Client: Which surface does this minibinder cover on its target, a PLC-beta PH domain-containing protein from Caenorhabditis?

Target: MASKKAIPSCLTDGELRFFKYEDGTNSMSRLDKLVRLQIDPKPYILYWRYKDKMVFKAKELSNEKNYLYLERIYDVRVGKPTDFELGPNEKSYERNFLTVVSGSSITNLKFTHFVYLGKEEKSLHAFSDALFNLVQRTKREEHGLLYHFKKKRVSLF

Starting binder: SDAALAAAYREILSEPLGGPVNVRIAADGDRRLVVARNIVTGELAVMVLERDPRTGRWLILMSKKLTRQEEVDAARAEIRRRYPGFDLSALD

Predicted complex (target, then binder):
Amino acid sequence: MASKKAIPSCLTDGELRFFKYEDGTNSMSRLDKLVRLQIDPKPYILYWRYKDKMVFKAKELSNEKNYLYLERIYDVRVGKPTDFELGPNEKSYERNFLTVVSGSSITNLKFTHFVYLGKEEKSLHAFSDALFNLVQRTKREEHGLLYHFKKKRVSLF
Amino acid sequence: SDAALAAAYREILSEPLGGPVNVRIAADGDRRLVVARNIVTGELAVMVLERDPRTGRWLILMSKKLTRQEEVDAARAEIRRRYPGFDLSALD
């Protein structure tokens, strides 16, 4: 039986609870923003599923994406967001922010924010470190759907 | 050093900008404005970096490719608002 390279369980279990942080409305008491954040088994994507299934259905109907390609992630950050200023009511959460920096190229980046809801900060840092290491592995091994398309097109030229 | 940073980003930004680039850097404390311009097409990329005091790495705070003057004007306005200490002449 061939060995498979292990992926840390914190990335696959969906056990860590987050708040999907979105511009314009940032109340931590909003249950419709609760998500589970995890990778798929291949792995190709980091995705999140809303706990409230009415919110999940509404997001599907609007075609709002709830995933990021691992191969397009540039950085994973814990702590104070760097791309905007938190409001006064949000500063108590800044240590619990997780920011995923991603994009089609280094000149076209977006910032996706989550707020970790657990009590143990080390669990957040472990998740962040594991995700970043998986991203680096994905790029080093050229493992990804979009990466496959790029290599195939280069081969035809 | 800023010269080393410019050399690194000259390498990094040549592919997304489609060829060799000139890079200019403006400093404001722990922050850097990086402006890369394709030598042939004149297309720009603008990045704002901040030095992470824990690791010494440069974190990207903003990164945009600018192909039209309206985009340059919008980026100038956004940078002026968010990072008012930079000399923005590299965007001219």
């Amino acid at each position: 039986m061939a060995s498979k390279k292990a992926i840390p369980s914190c990335l696959t279990d969906g056990e860590l609870r987050f708040f999907k942080y979105e511009d314009g409305t940032n109340s931590m008491s909003r249950l419709d923003k609760l998500v589970r954040l995890q990778i798929d088994p291949k792995p190709y994507i980091l995705y999140w599923r809303y706990k409230d299934k009415m919110v999940f259905k509404a997001k599907e109907l609007s075609n709002e994406k709830n995933y990021l390609y691992l191969e397009r992630i540039y950085d994973v950050r814990v702590g104070k967001p760097t791309d905007f200023e938190l409001g006064p009511n949000e500063k108590s959460y800044e240590r619990n922010f997780l920011t995923v920096v991603s994009g089609s190229s280094i000149t076209n980046l977006k910032f996706t924010h989550f707020v970790y809801l657990g009590k143990e900060e080390k669990s957040l840092h472990a998740f962040s470190d594991a995700l970043f290491n998986l991203v680096q592995r994905t790029k080093r091994e050229e493992h990804g759907l979009l990466y496959h398309f790029k290599k195939k097109r280069v081969s035809l030229f | 050093s800023d010269a080393a940073l410019a050399a690194a980003y000259r390498e990094i930004l040549s592919e997304p900008l489609g060829g060799p680039v000139n890079v200019r850097i403006a400093a404001d404390g722990d922050r850097r404005l990086v402006v890369a311009r394709n030598i042939v097409t004149g297309e720009l990329a603008v990045m704002v970096l901040e030095r992470d005091p824990r690791t010494g790495r440069w974190l990207i705070l903003m990164s945009k490719k600018l192909t039209r003057q309206e985009e340059v004007d919008a980026a100038r306005a956004e940078i002026r608002r968010r990072y008012p200490g930079f000399d923005l002449s590299a965007l001219d």

Consultant: It covers the target's strand residue R77, the loop at T82 and D83, and the stretch from I106 to L109. The binder's fourth strand supplies much of the contact, helped by its third strand and two helices. All structures here are modeled, so every binding effect is a prediction rather than a measurement.

Client: Does M47->L give better predicted affinity than the starting design?

Consultant: No, about equal. On the binder's third strand, M47 rests against the target's I106, while leucine only grazes it. That looser fit seems to cost little, and the parent stays.

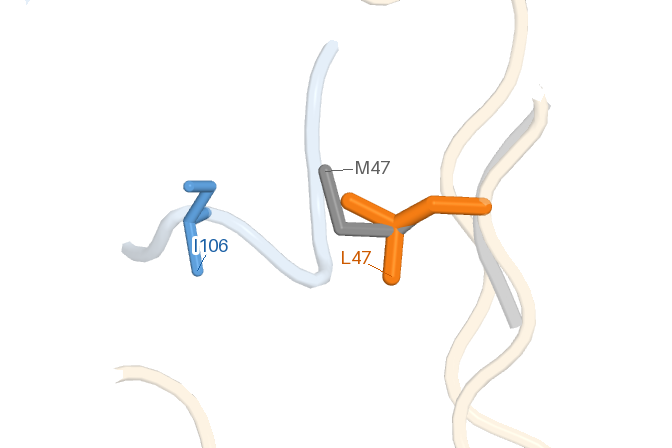
M47->L beside the target's I106, with the old side chain gray, the new one orange and target residues blue. In every panel, a dashed line is a polar contact in that particular model; only those that persist from model to model count as bonds in the text.

Client: Is Y83->N predicted to bind better, worse or the same?

Consultant: The same. The binder's loop residue Y83 only brushes the target's T82, and asparagine makes no lasting contact. There is apparently little to lose, and the parent is unchanged.

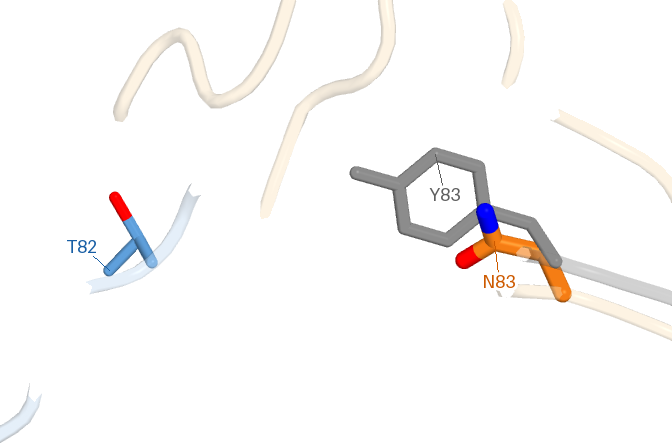
Y83->N near the target's T82.

Client: Does I60->Y/K64->N sacrifice predicted binding strength?

Consultant: Yes, a great deal, and no reliable complex emerges. Both sit on the binder's fourth strand. I60 nestles against the target's I106 and L109 and makes a backbone hydrogen bond to R77, whereas K64 hardly reaches T107. Tyrosine may crowd that hydrophobic patch, but the pair hides which mutation is responsible.

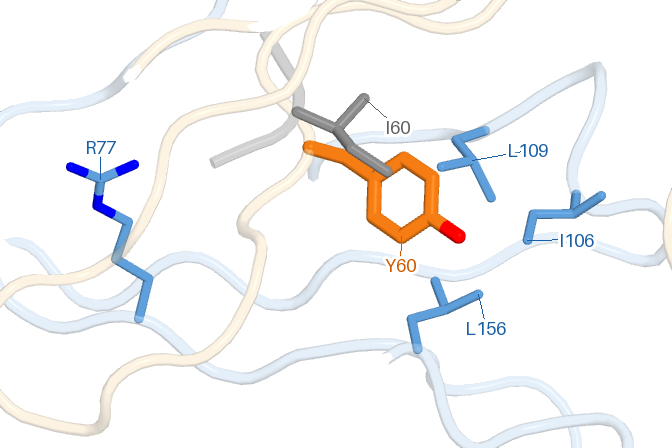
I60->Y with the target's R77, I106, L109 and L156.

Client: Does S63->W reduce the modeled affinity?

Consultant: Yes, sharply, leaving no dependable binding mode. S63, also on the fourth strand, hydrogen-bonds to the target's I106 backbone and lies against L109. A large indole ring probably cannot fit where a serine approaches so closely.

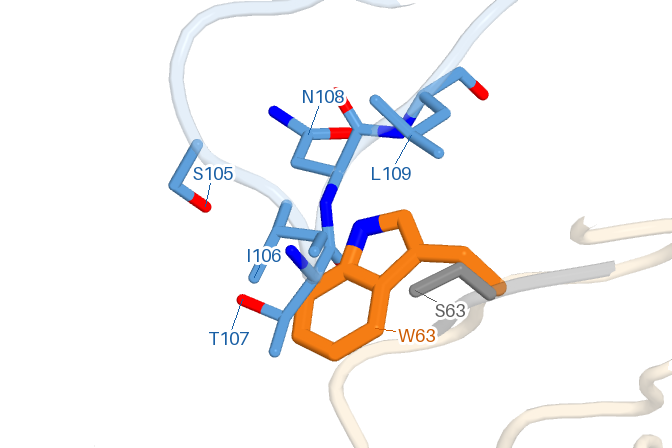
S63->W overlaid on the parent's pose, with the target's S105 through L109.

Client: Would R54->F/L59->Y make the predicted binding better?

Consultant: Probably, yes, and this candidate becomes the parent. Binder loop position 54 has no persistent target contact with either residue. On the fourth strand, L59 only skims the target's D75 and R77, while tyrosine lies against R77, a pairing that suits an aromatic ring.

The binder also shifts. Its E50 forms a salt bridge with R77, and its R57 forms one with D75 and hydrogen-bonds to the V76 backbone. It gives up the I60 backbone bond to R77, the S63 contact with L109 and the K65 backbone bond to T107. The new charge pairs plausibly outweigh those losses, though neither mutation can take sole credit.

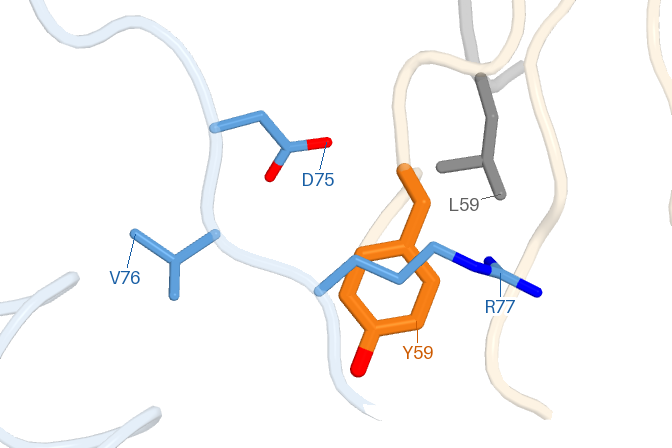
L59->Y with the target's D75, V76 and R77.

Client: What's the likely effect of S63->G?

Consultant: A predicted gain in binding, making this the new parent. Serine's hydrogen bond to the target's I106 backbone goes, as does the binder's I60 contact with L109, and glycine only lightly touches I106 through L109. Those contacts don't explain a gain, but removing the side chain may let the strand settle more comfortably.

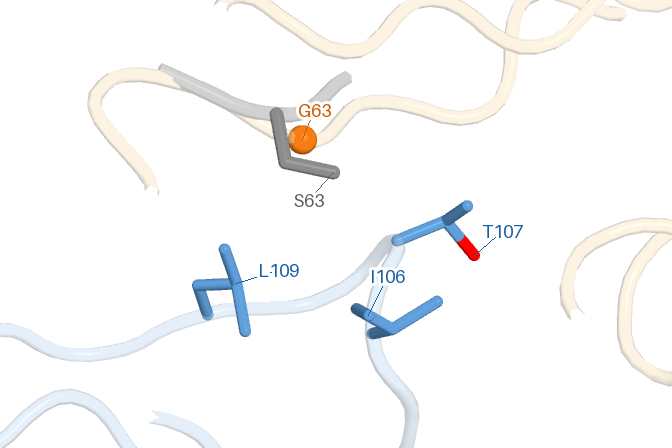
S63->G with the target's I106, T107 and L109.

Client: Does A45->I/I60->M improve on the parent's computed affinity?

Consultant: No, it is far poorer, with no convincing complex. The binder's third-strand A45 just reaches the target's T107. Its I60 now sits against Y74, D75 and I106, with a backbone hydrogen bond to D75. Extra bulk at 45 or a longer, more flexible chain at 60 could spoil the fit.

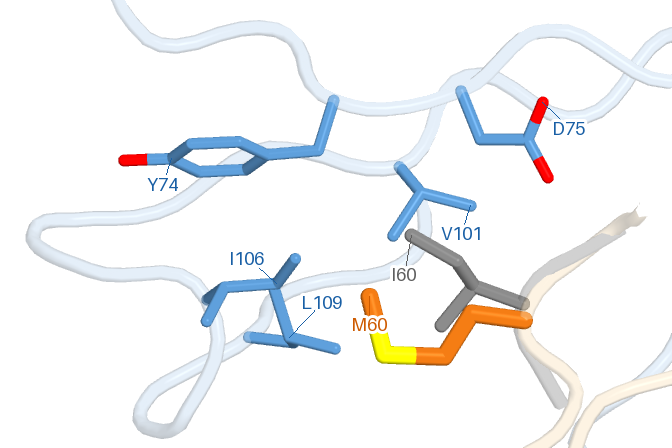
I60->M overlaid on the parent's pose, with the target's Y74, D75, V101, I106 and L109.

Client: Is Y59->I/M62->F expected to be better, worse or the same?

Consultant: Much worse, and the binder has no trustworthy placement. Isoleucine removes the ring that leans on the target's R77. Further along the fourth strand, phenylalanine adds bulk where M62 scarcely meets L109. Either could be the cause.

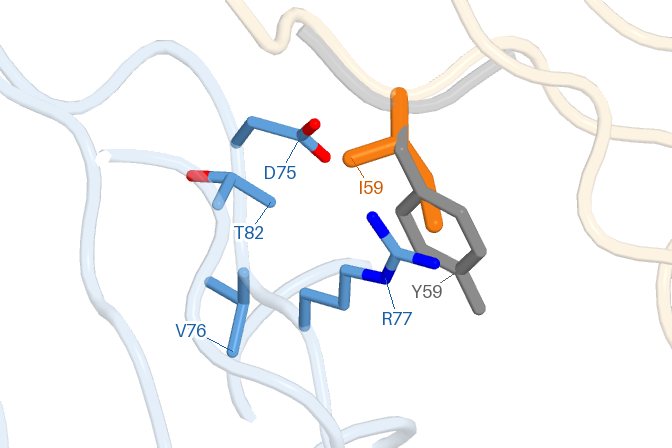
Y59->I overlaid on the parent's pose, with the target's D75, V76, R77 and T82.

Client: Does G63->M sacrifice binding strength in the model?

Consultant: Yes, heavily. Methionine presses on the target's I106, T107 and L109, which glycine only brushes. The binder also gains contacts from L61 to the target's T82, K65 to T107 and R81 to E85. However, its I60 loses both D75 and I106, suggesting that the added side chain levers a more valuable contact away.

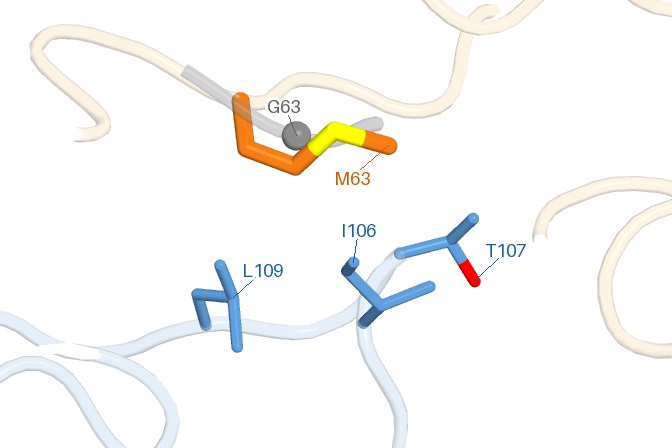
G63->M with the target's I106, T107 and L109.

Client: Does R57->D/Y59->Q reduce the predicted affinity?

Consultant: Yes, greatly, and no credible complex remains. The binder's fourth-strand R57 pairs with the target's D75, bonds to the V76 backbone and rests on F132. Aspartate would put like charges together, while glutamine removes the ring from R77. Both plausibly hurt, in unknown shares.

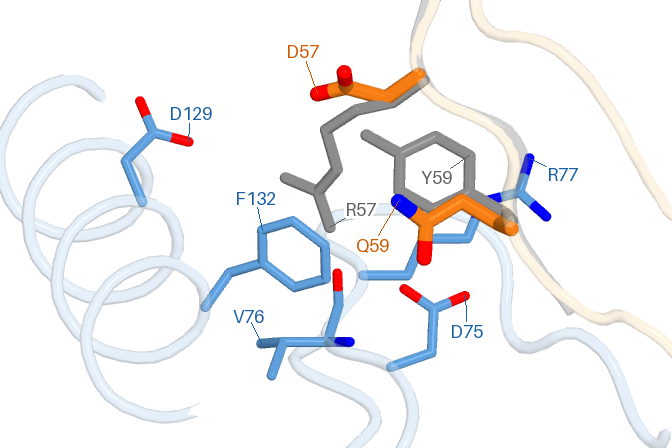
R57->D/Y59->Q overlaid on the parent's pose, with the target's D75, V76, R77, D129 and F132.

Client: Would E15->R make the modeled binding better?

Consultant: Probably not; it looks worse. E15, on the binder's first helix, forms a salt bridge with the target's K150, and arginine finds no stable partner. Reversing the charge likely trades attraction for repulsion.

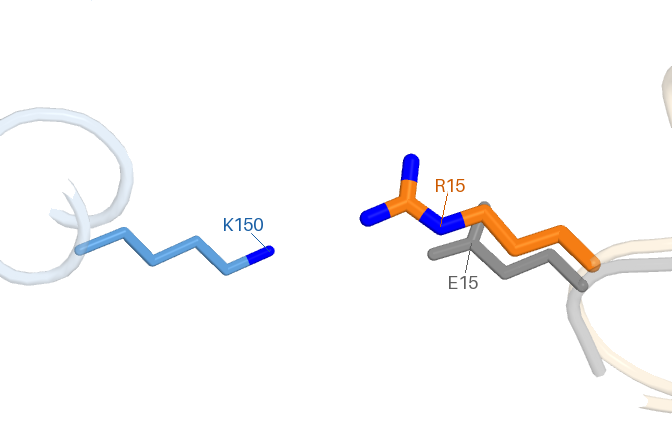
E15->R near the target's K150.

Client: What's the likely effect of P16->N?

Consultant: It is predicted to give stronger binding, so this candidate becomes the parent. On the binder's first helix, proline simply rests against the target's T107. Asparagine keeps that contact and adds hydrogen bonds to S105 and T107. Its amide seems well matched to this polar part of the loop.

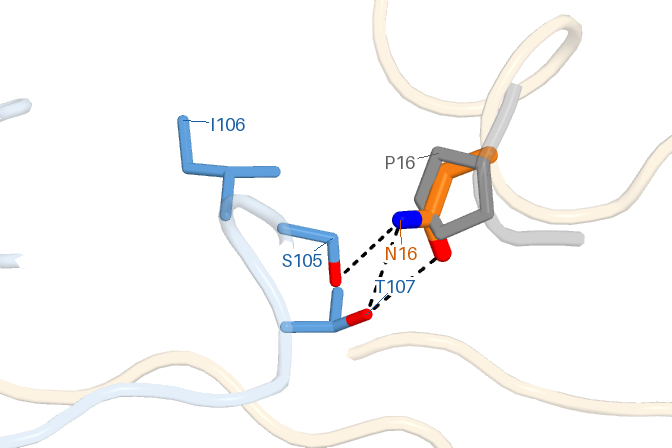
P16->N with the target's S105, I106 and T107.

Client: Does E50->L/K65->Y give better predicted affinity than the parent?

Consultant: No, far poorer, with no reliable docked position. Leucine cannot make the salt bridge from the binder's third-strand E50 to the target's R77. Tyrosine adds a ring where the fourth-strand K65 only grazes T107. The lost charge pair is a natural suspect, but its effect isn't isolated.

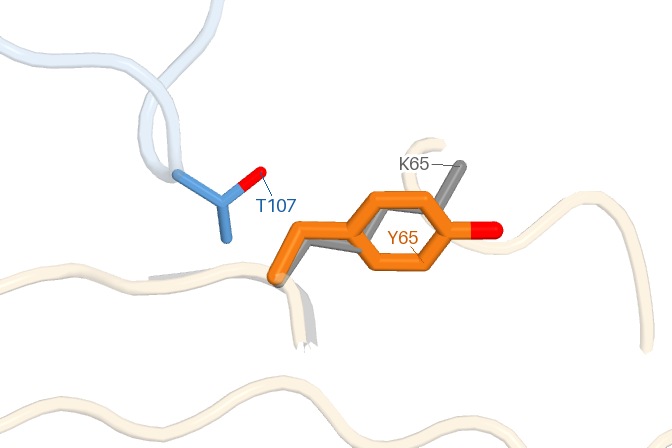
K65->Y overlaid on the parent's pose, with the target's T107.

Client: Is M47->L/E78->R computed to bind better, worse or the same?

Consultant: Worse. Leucine sits against the target's I106 as methionine does, and position 78, on the binder's second helix, makes no sustained target contact either way. Elsewhere, the binder's Y9 gains I106 while its I60 loses Y74. M47->L alone looks neutral in the starting design, which hints at E78->R, but the parent has since changed.

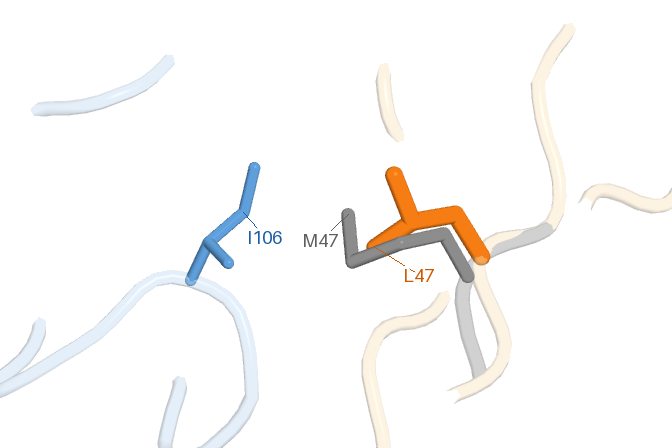
M47->L beside the target's I106.

Client: Does A45->S sacrifice predicted strength?

Consultant: Yes, it does. Both residues only skim the target's T107, but two hydrogen bonds vanish elsewhere: binder N16 to target S105, and binder R82 to the target's T82 backbone. The added hydroxyl may subtly disturb how the binder sits.

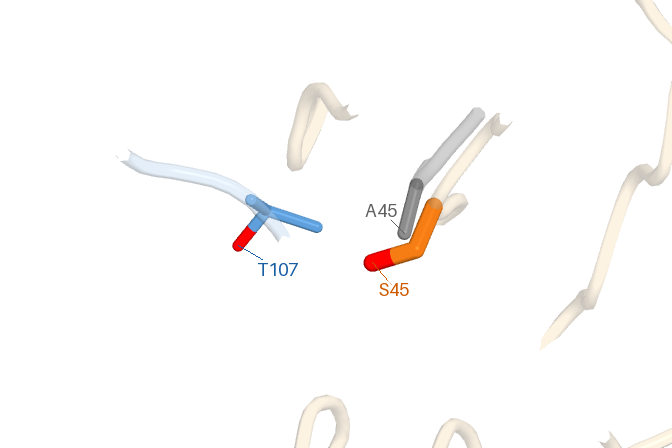
A45->S beside the target's T107.

Client: Does K65->R reduce the expected affinity?

Consultant: No, it leaves it about as is, and the parent stays. Lysine makes only slight contact with the target's T107, while arginine keeps the positive charge and forms a backbone-to-backbone hydrogen bond there. That bond brings no evident benefit.

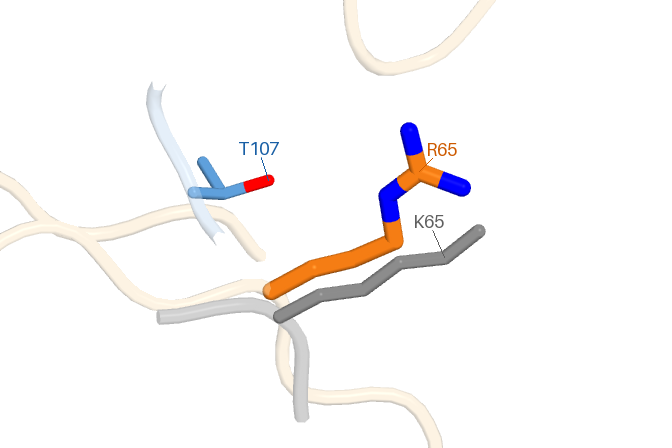
K65->R beside the target's T107.

Client: Would G63->V make the predicted binding better?

Consultant: Probably not; it looks far worse. Valine bears on the target's T107, replacing glycine's light touch along I106 through L109, and the binder's N16 gains I106. But its I60 loses Y74 and I106. As with methionine, bulk at 63 seems to unseat I60.

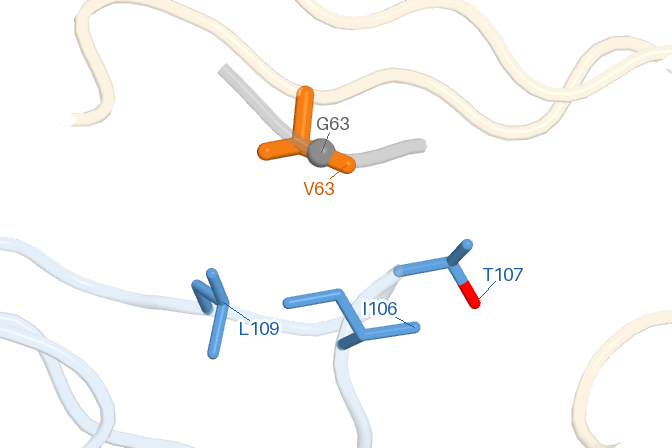
G63->V with the target's I106, T107 and L109.

Client: Which design comes out best overall?

Consultant: The one carrying P16->N/R54->F/L59->Y/S63->G. It is predicted to bind far better than the starting design, with a confidently modeled interface.

Final binder: SDAALAAAYREILSENLGGPVNVRIAADGDRRLVVARNIVTGELAVMVLERDPFTGRWYILMGKKLTRQEEVDAARAEIRRRYPGFDLSALD

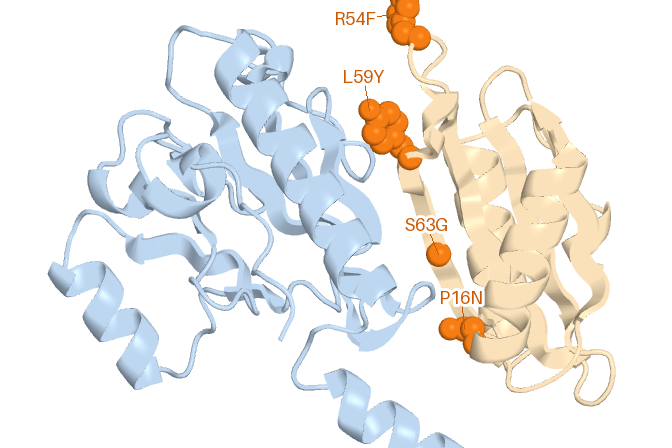
The final complex, with the target pale blue, the binder pale orange and side chains that differ from the start as orange spheres.

Client: What does this target want from a binder?

Consultant: The predictions favor complementary charges along the target's D75 to R77 strand: binder R57 facing D75 and E50 facing R77, with an aromatic Y59 against R77. They also favor an acidic residue at 15, near the target's K150.

Around the target's I106, the best model uses the hydrophobic binder residues I12, M47 and I60, with I60 also reaching Y74 and D75. Binder L61 and R82 hold the target's T82. The support for keeping 50, 57, 59 and 60 comes from their contacts and from paired mutations, so their individual importance is less certain.

Along the target's S105 to L109 stretch, the predictions favor a hydrogen-bonding asparagine at binder position 16, alanine at 45 and glycine at 63, while either lysine or arginine suits 65. They argue against reversing the paired charges, adding bulk at 63, or gaining new contacts at the cost of pulling I60 off the target.